# Shaping a nanobody interface against a JAB domain protein

The starting design is a nanobody that rests all three CDR loops and part of its framework against the target, a JAB domain-containing protein from the TACK group.

Target: MIIIDPCVFEAMQEFAKNSHPHEVIVLLRGEKDGDDILVTDFLLPPFGLGGQGFASFPSHMLPIDFTIMGTAHSHPSGVLRPSTGDLHNFYGRIMMIIGPPYDEPNVAAYRKNGKRVSVKLANPQQ

Starting nanobody: QVQLVESGGGLVQAGGSLRLSCAASGSLPRHSIMGWYRQAPGKQRELVAAIDTFHSTYYADSVKGRFTLSRDNAKNTVYLQMNSLKPEDTAVYYCNVINRKSYWGQGTQVTVSS

A model of the two together, with the target as the first chain:
């Protein structure tokens, strides 16, 4: 299961909303907790590029950082399933996909093999 | 409530440079993103550059290598250095701060003559 800080999730949605209909991609920072992944922050990818129809970053130039759990990117179409290209460019442990409407928890997440992973918003006090 | 004060726009010849500034009032949380968007007449607003509190930057492909975004966390201010300007860069540039929600500046005109 992926457990994400609501403030982090809302900020990611706002970034995607501001860039709509262009895609954005960010790095997810957090830690493993057994089979769970806790997402406590996100980072703009170093040398990140936003373009029409795809967002990217040079993953081969990133230093090794065990706090990076994976990526999140937006699908302006609202389709929360990964494309073939998304799976080919998979980075880290998880791939999170968000889509409109960006004021609802419209999110899905996947492992590298394409298997879906449940996402939960953390309680602020827990 | 966040208020944004933008400055630095204007008219410049192609190949020239401009530096935009945007200062945010109030305190910003650790997760804040500051940046610039632009809108040309008849076009959709587009991301130009964004920077987080850790100084990681994100650029539109059309401006990479020409524009540099930097952030002063103590002043809650971002600076966009725009070099090698092209007529295609002509737009109203809007400062943006994300603090769970978006806050927008009123915009500053950048005009690049050929």
């Amino acid at each position: 299961m992926i457990i994400i800080d609501p403030c982090v999730f809302e900020a990611m949605q706002e970034f995607a909303k501001n860039s709509h209909p262009h895609e954005v991609i960010v790095l997810l920072r957090g830690e493993k907790d057994g089979d769970d992944i806790l997402v406590t922050d996100f980072l703009l990818p170093p040398f990140g590029l936003g373009g029409q129809g795809f967002a990217s970053f040079p993953s081969h130039m990133l230093p090794i950082d065990f706090t990076i759990m994976g990526t999140a990117h937006s699908h302006p179409s609202g389709v929360l399933r990964p494309s073939t290209g998304d799976l080919h460019n998979f980075y880290g442990r998880i791939m999170m996909i968000i889509g409109p409407p960006y004021d609802e928890p419209n999110v899905a997440a996947y492992r590298k093999n394409g298997k879906r992973v449940s996402v939960k918003l953390a309680n602020p006090q827990q | 409530q966040v208020q944004l004060v933008e400055s630095g726009g204007g008219l410049v010849q192609a190949g020239g440079s401009l530096r935009l500034s945007c200062a945010a009032s109030g305190s910003l949380p650790r997760h804040s993103i500051m940046g610039w968007y632009r809108q040309a007449p008849g076009k959709q607003r587009e991301l130009v550059a964004a920077i987080d509190t850790f100084h990681s930057t994100y650029y539109a492909d059309s401006v990479k290598g020409r524009f540099t975004l930097s952030r002063d966390n103590a002043k809650n201010t971002v600076y966009l250095q725009m070099n090698s300007l092209k007529p295609e860069d002509t737009a109203v540039y809007y400062c943006n701060v994300i603090n769970r929600k978006s806050y927008w500046g009123q915009g500053t005109q950048v005009t690049v003559s050929s």

CDR1 meets the target strand around Asp41, CDR2 covers the hydrophobic patch at target Phe15 and Leu44, and CDR3 follows the target helix from Cys7 to Asn18. Numbering is sequential along each chain, not an antibody scheme. All structures and binding effects here are computed, not measured. Each round modifies the incumbent, the best design so far, which is replaced only when a variant outranks it.

## The charged edges and the CDR2 strands

Round 1 tries R30K+R100I, which comes out behind in the prediction. Binder Arg30 and Arg100 form salt bridges with target Asp41 and Glu10, respectively. Lysine keeps the charge but finds no steady partner, isoleucine only grazes target Ala11, and the pose shifts. Either lost bridge could contribute.

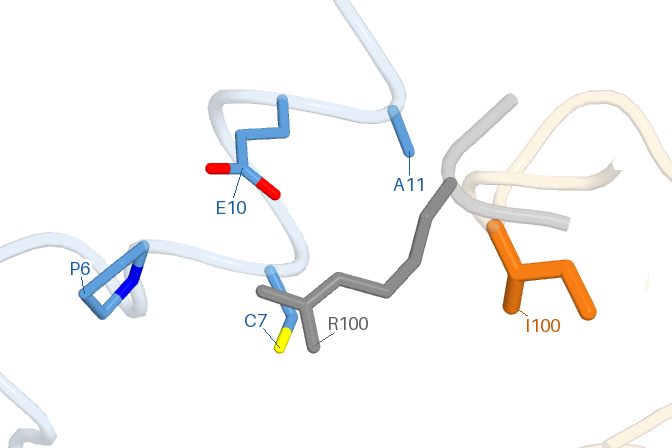
R100I near target Cys7, Glu10 and Ala11, with the old side chain gray, the new one orange and target residues blue. Dashes in these pictures mark polar contacts in a single prediction; the text counts only contacts that most of the models share.

Round 2, I51W+T57M, ranks far worse. Binder Ile51 and Thr57 only skim the target loop beginning at Leu44, and the larger replacements add nothing. Elsewhere, binder Ser102 loses its backbone hydrogen bond to target Glu14. Extra bulk may disturb CDR2, but the contacts do not explain so large a drop.

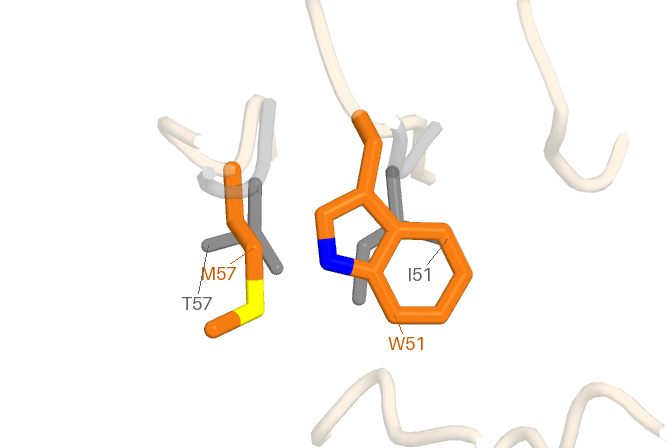
I51W+T57M, with the old binder laid onto the new pose.

In round 3, D52W+S102R is predicted to weaken binding greatly. Binder Asp52 hydrogen-bonds to the backbone of target Leu44, and binder Ser102 to target Glu14 and Asn18. The variant cannot be placed reliably, so crowding at these short polar contacts is only a plausible cause.

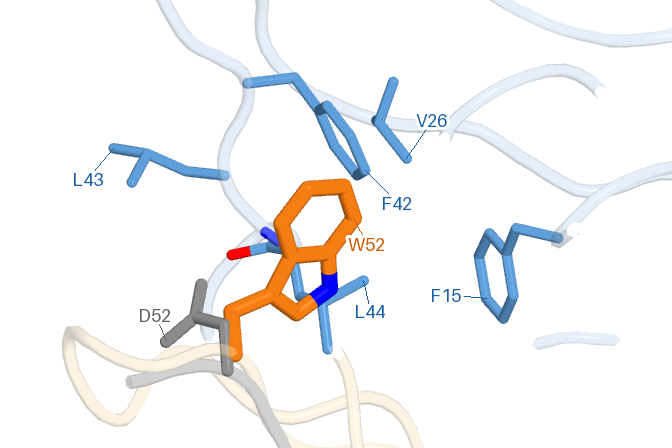
D52W laid onto the earlier pose, near target Phe42, Leu43 and Leu44.

## Along the target helix

Round 4 introduces R30T+I98L and ranks worse. Like isoleucine, binder Leu98 lies against target Ala11, Glu14 and Phe15, but binder Thr30 gives up the salt bridge to target Asp41. The pose shifts and some CDR2 contacts disappear. The lost charge and the altered branching cannot be judged separately.

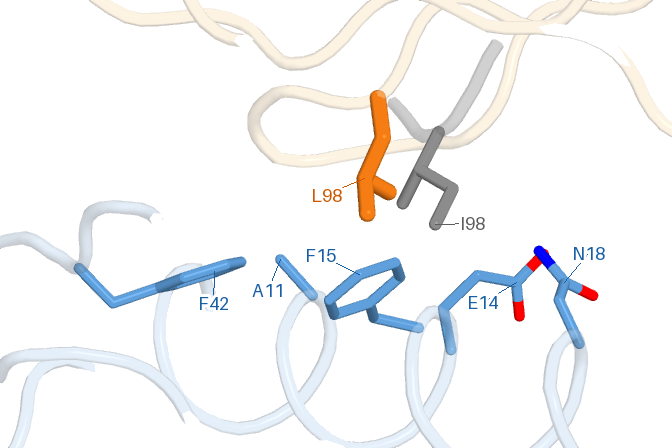
I98L beside target Ala11, Glu14 and Phe15.

A50H+I98K, in round 5, is expected to reduce affinity sharply. Binder Ala50 and Ile98 both touch target Phe15, and no dependable pose emerges after their replacement. Larger, polar side chains probably suit this hydrophobic surface poorly, especially if a lysine charge must be buried.

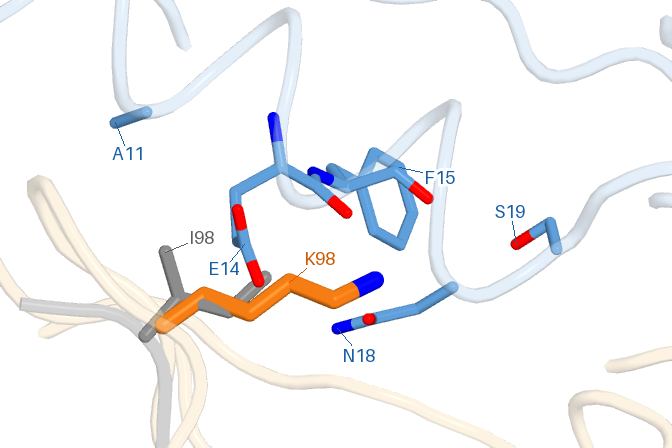
I98K superimposed on the earlier pose, near target Ala11, Glu14 and Phe15.

With Y59P+S102F, round 6 comes out far behind in the prediction. Binder Tyr59 shares a backbone hydrogen bond with target Gly48, while proline restricts the backbone and lacks an amide hydrogen. Phenylalanine cannot reproduce the side-chain hydrogen bonds of binder Ser102. Either could matter, though the variant's placement is uncertain.

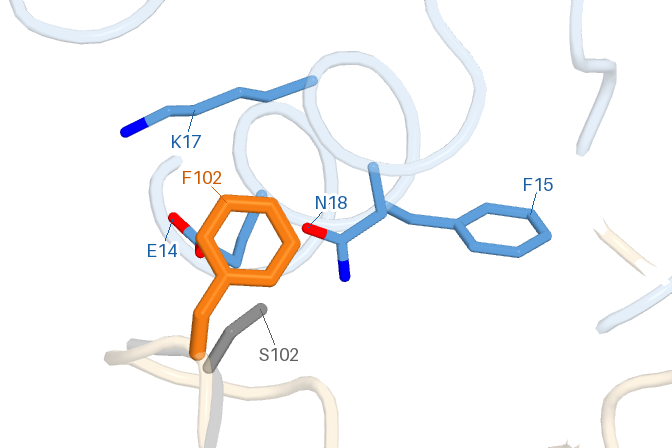
S102F laid onto the earlier pose, near target Glu14, Lys17 and Asn18.

Round 7 tests A50F+R100I, which ranks far worse. Binder Phe50 loses alanine's contact with target Phe15 and merely brushes target Leu44. Binder Ile100 keeps neither the packing against target Cys7 nor the bridge to target Glu10. The pose shifts and CDR3 loses further helix contacts, perhaps because the new ring does not fit.

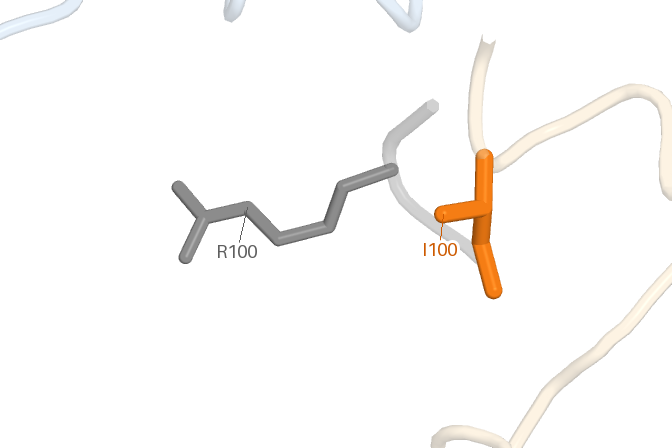
R100I, with the old binder laid onto the new pose.

In round 8, R30S+S102W is predicted to weaken binding severely. Serine cannot form the salt bridge to target Asp41, and tryptophan replaces a small hydroxyl group beside target Glu14 and Asn18. As with the other bulky replacements of binder Ser102, no reliable pose results, although each came with a second substitution. The starting design remains the incumbent.

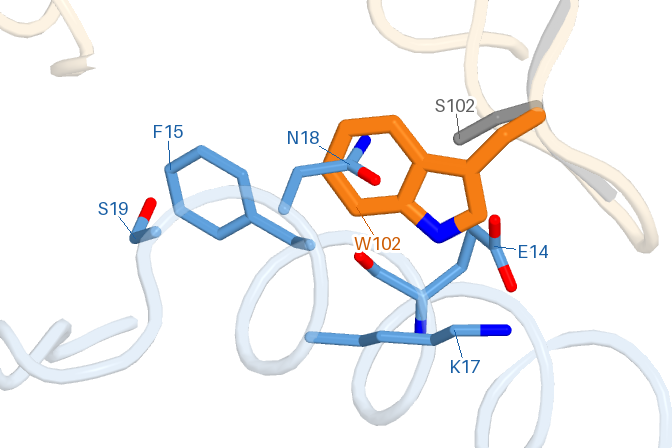
S102W superimposed on the earlier pose, near target Glu14, Lys17 and Asn18.

## Around target Phe15 and Leu44

Round 9, I51V+Y58I, comes out ahead in the prediction, and both substitutions carry forward. Binder Tyr58 spreads across the target loop and hydrogen-bonds to the backbones of target Ile25 and Leu49. Isoleucine keeps only the packing against target Phe15, Leu44 and Pro45, while binder position 51 stays peripheral. A compact hydrophobe may fit more comfortably, but the reduced contacts do not themselves explain the gain, and neither substitution is isolated.

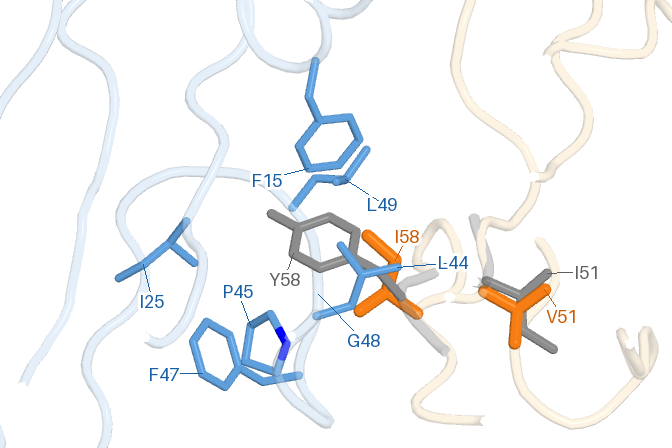
I51V+Y58I with target Phe15, Ile25, Leu44 and Pro45.

I98M alone, in round 10, ranks far worse than the new incumbent. Methionine retains isoleucine's contacts with target Glu14 and Phe15 but loses target Ala11, and binder Asn96 loses its hydrogen bond to target Asn18. Hydrophobicity alone seems insufficient here; isoleucine's branched shape probably matters too.

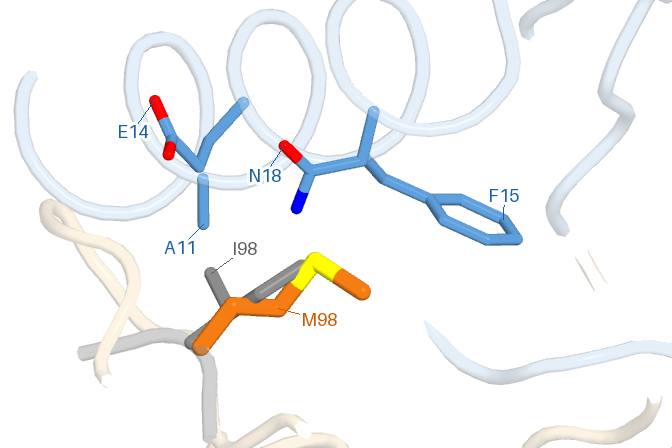
I98M beside target Ala11, Glu14, Phe15 and Asn18.

Round 11 brings A50R+T57L, which is expected to reduce affinity greatly. In the incumbent, binder Ala50 just grazes target Leu44, and binder Thr57 skims target Pro45 and Pro46. The variant has no trustworthy pose. Histidine, phenylalanine and arginine at binder position 50 all accompany large drops, suggesting limited room, though none is tested alone.

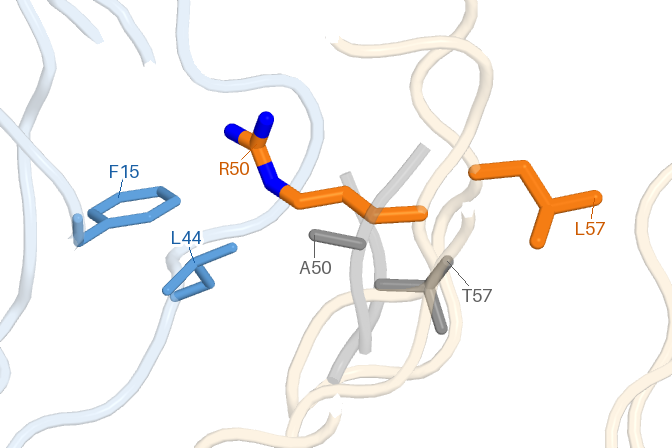
A50R+T57L with target Phe15 and Leu44.

In round 12, D52L comes out behind in the prediction. Leucine lies along target Phe42, Leu43 and Leu44 but cannot make aspartate's hydrogen bond to the target Leu44 backbone. Binder Phe54 also loses contact with target Leu43. The added nonpolar contact apparently fails to repay these losses.

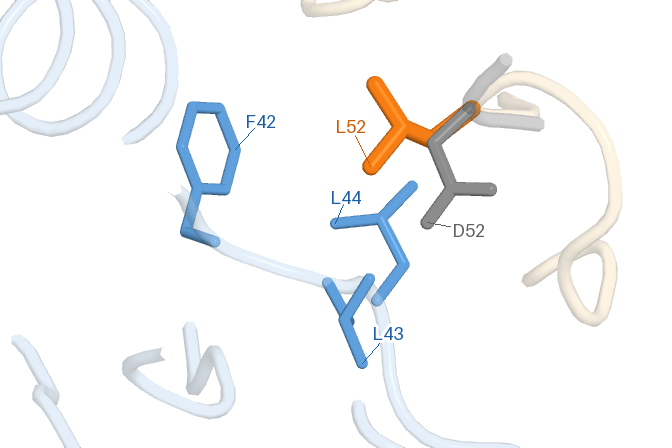
D52L against target Phe42, Leu43 and Leu44.

Round 13 pairs S56L+I98P and ranks worse. Binder Leu56 trades serine's hydrogen bond to the target Leu44 backbone for contact with target Pro46. Binder Pro98 loses target Ala11, and the salt bridge from binder Arg30 disappears. This again suggests a preference for isoleucine, though the contacts leave unclear why the drop is smaller than with methionine.

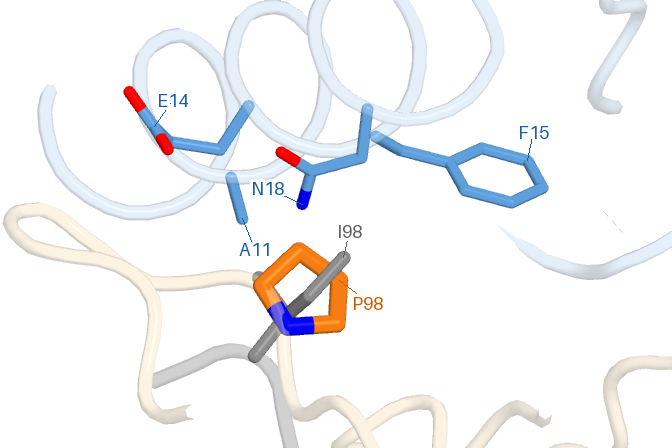
I98P beside target Ala11, Glu14 and Phe15.

F54L+I98F, in round 14, is predicted to weaken binding substantially. Binder Phe54 rests on target Leu43, which the smaller leucine scarcely reaches. Binder Phe98 keeps target Phe15 and gains target Phe42, but leaves target Ala11 and Glu14. Poorer fit at either site could be responsible.

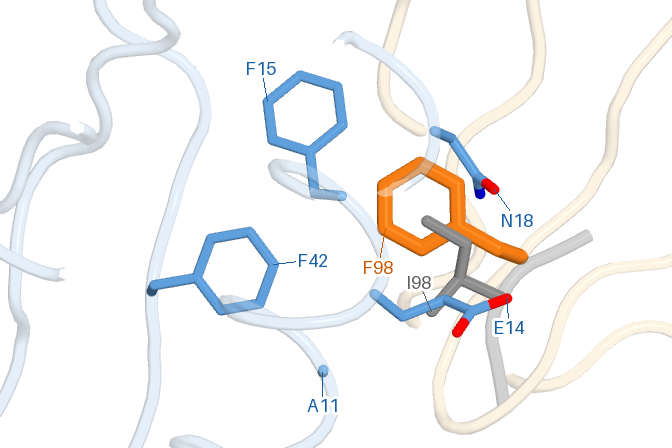
I98F among target Ala11, Glu14, Phe15 and Phe42.

## The rim of the interface

Round 15, R30V+S56R, is expected to reduce affinity. Valine removes the salt bridge to target Asp41, although binder His31 regains a hydrogen bond there. Binder Arg56 lies against target Leu43 and Leu44 without serine's hydrogen bond to the backbone. The pair thus exchanges a partnered charge for one beside nonpolar side chains, probably a poor trade.

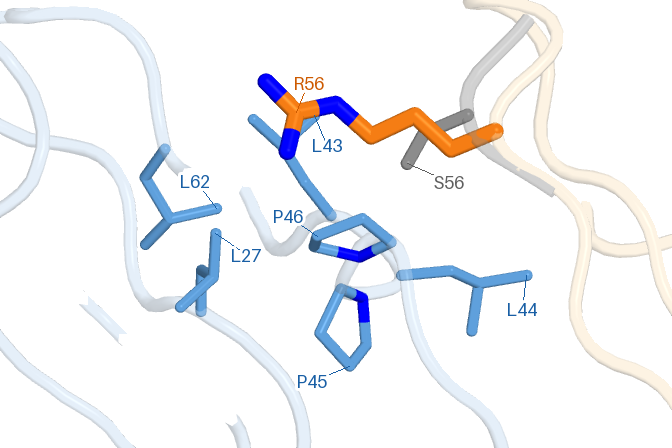
S56R near target Leu43, Leu44 and Pro46.

In round 16, N99T ranks better and joins the incumbent. Binder Asn99 has no steady target contact, and threonine only brushes target Cys7 and Ala11, while binder Arg30 loses some packing against target Asp41. These contacts explain little. A beta-branched residue may help hold CDR3 in a suitable shape.

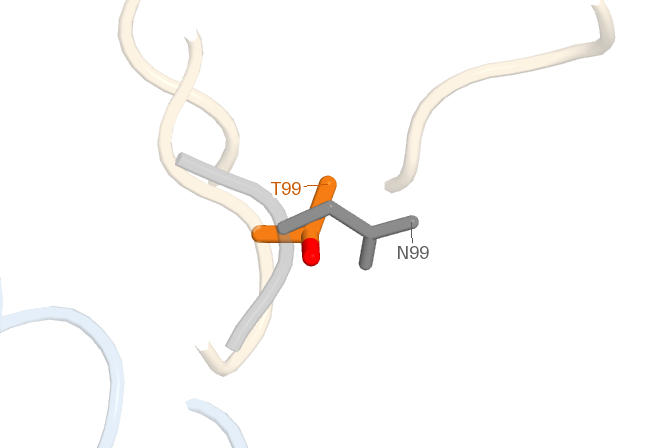
The N99T substitution in close-up.

Round 17 tries F54Y+S56N, which is predicted to strengthen binding, and both substitutions are kept. Binder Tyr54 preserves the ring's contact with target Leu43 and adds packing and hydrogen bonds with target Arg29 and Asp41. Binder Asn56 touches target Leu44 and Pro46 but loses serine's hydrogen bond, and binder Ile58 leaves target Pro45. Tyrosine's hydroxyl plausibly suits the charged border of this patch, but the gain belongs to the pair.

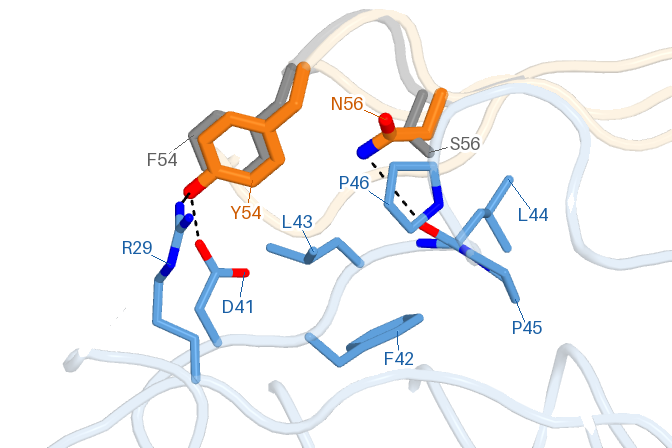
F54Y+S56N with target Arg29, Asp41, Leu43, Leu44 and Pro46.

## The whole interface

The best design carries I51V+F54Y+S56N+Y58I+N99T and comes out far ahead of the start in the prediction.

Final nanobody: QVQLVESGGGLVQAGGSLRLSCAASGSLPRHSIMGWYRQAPGKQRELVAAVDTYHNTIYADSVKGRFTLSRDNAKNTVYLQMNSLKPEDTAVYYCNVITRKSYWGQGTQVTVSS

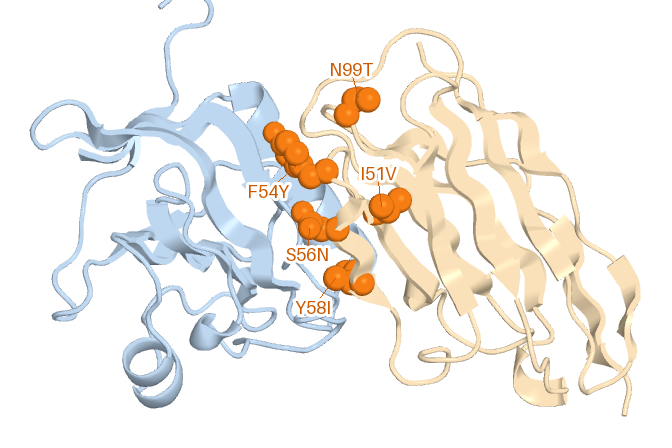
The final complex, with the target pale blue, the binder pale orange and side chains that differ from the start as orange spheres.

Along the target helix, the predictions favor isoleucine at binder position 98, covering target Ala11, Glu14 and Phe15, with threonine beside it at 99. They also favor keeping the surrounding polar contacts: binder Arg100 with target Glu10, a small binder Ser102 with target Glu14 and Asn18, and binder Asn96 with target Asn18.

Around target Leu44, they favor binder Asp52 as a backbone hydrogen-bond partner and, on paired evidence, the compact binder Ile58 with Val51. At the target strand, they favor binder Tyr54, an aromatic able to hydrogen-bond, together with Asn56, and keeping binder Arg30 near target Asp41.

The predictions disfavor bulk at binder positions 50, 51, 57 and 102 and the loss of either interface arginine, all on evidence from paired substitutions. The single substitutions at 52 and 98 argue against trading a backbone hydrogen bond for extra packing, or treating hydrophobic side chains as interchangeable.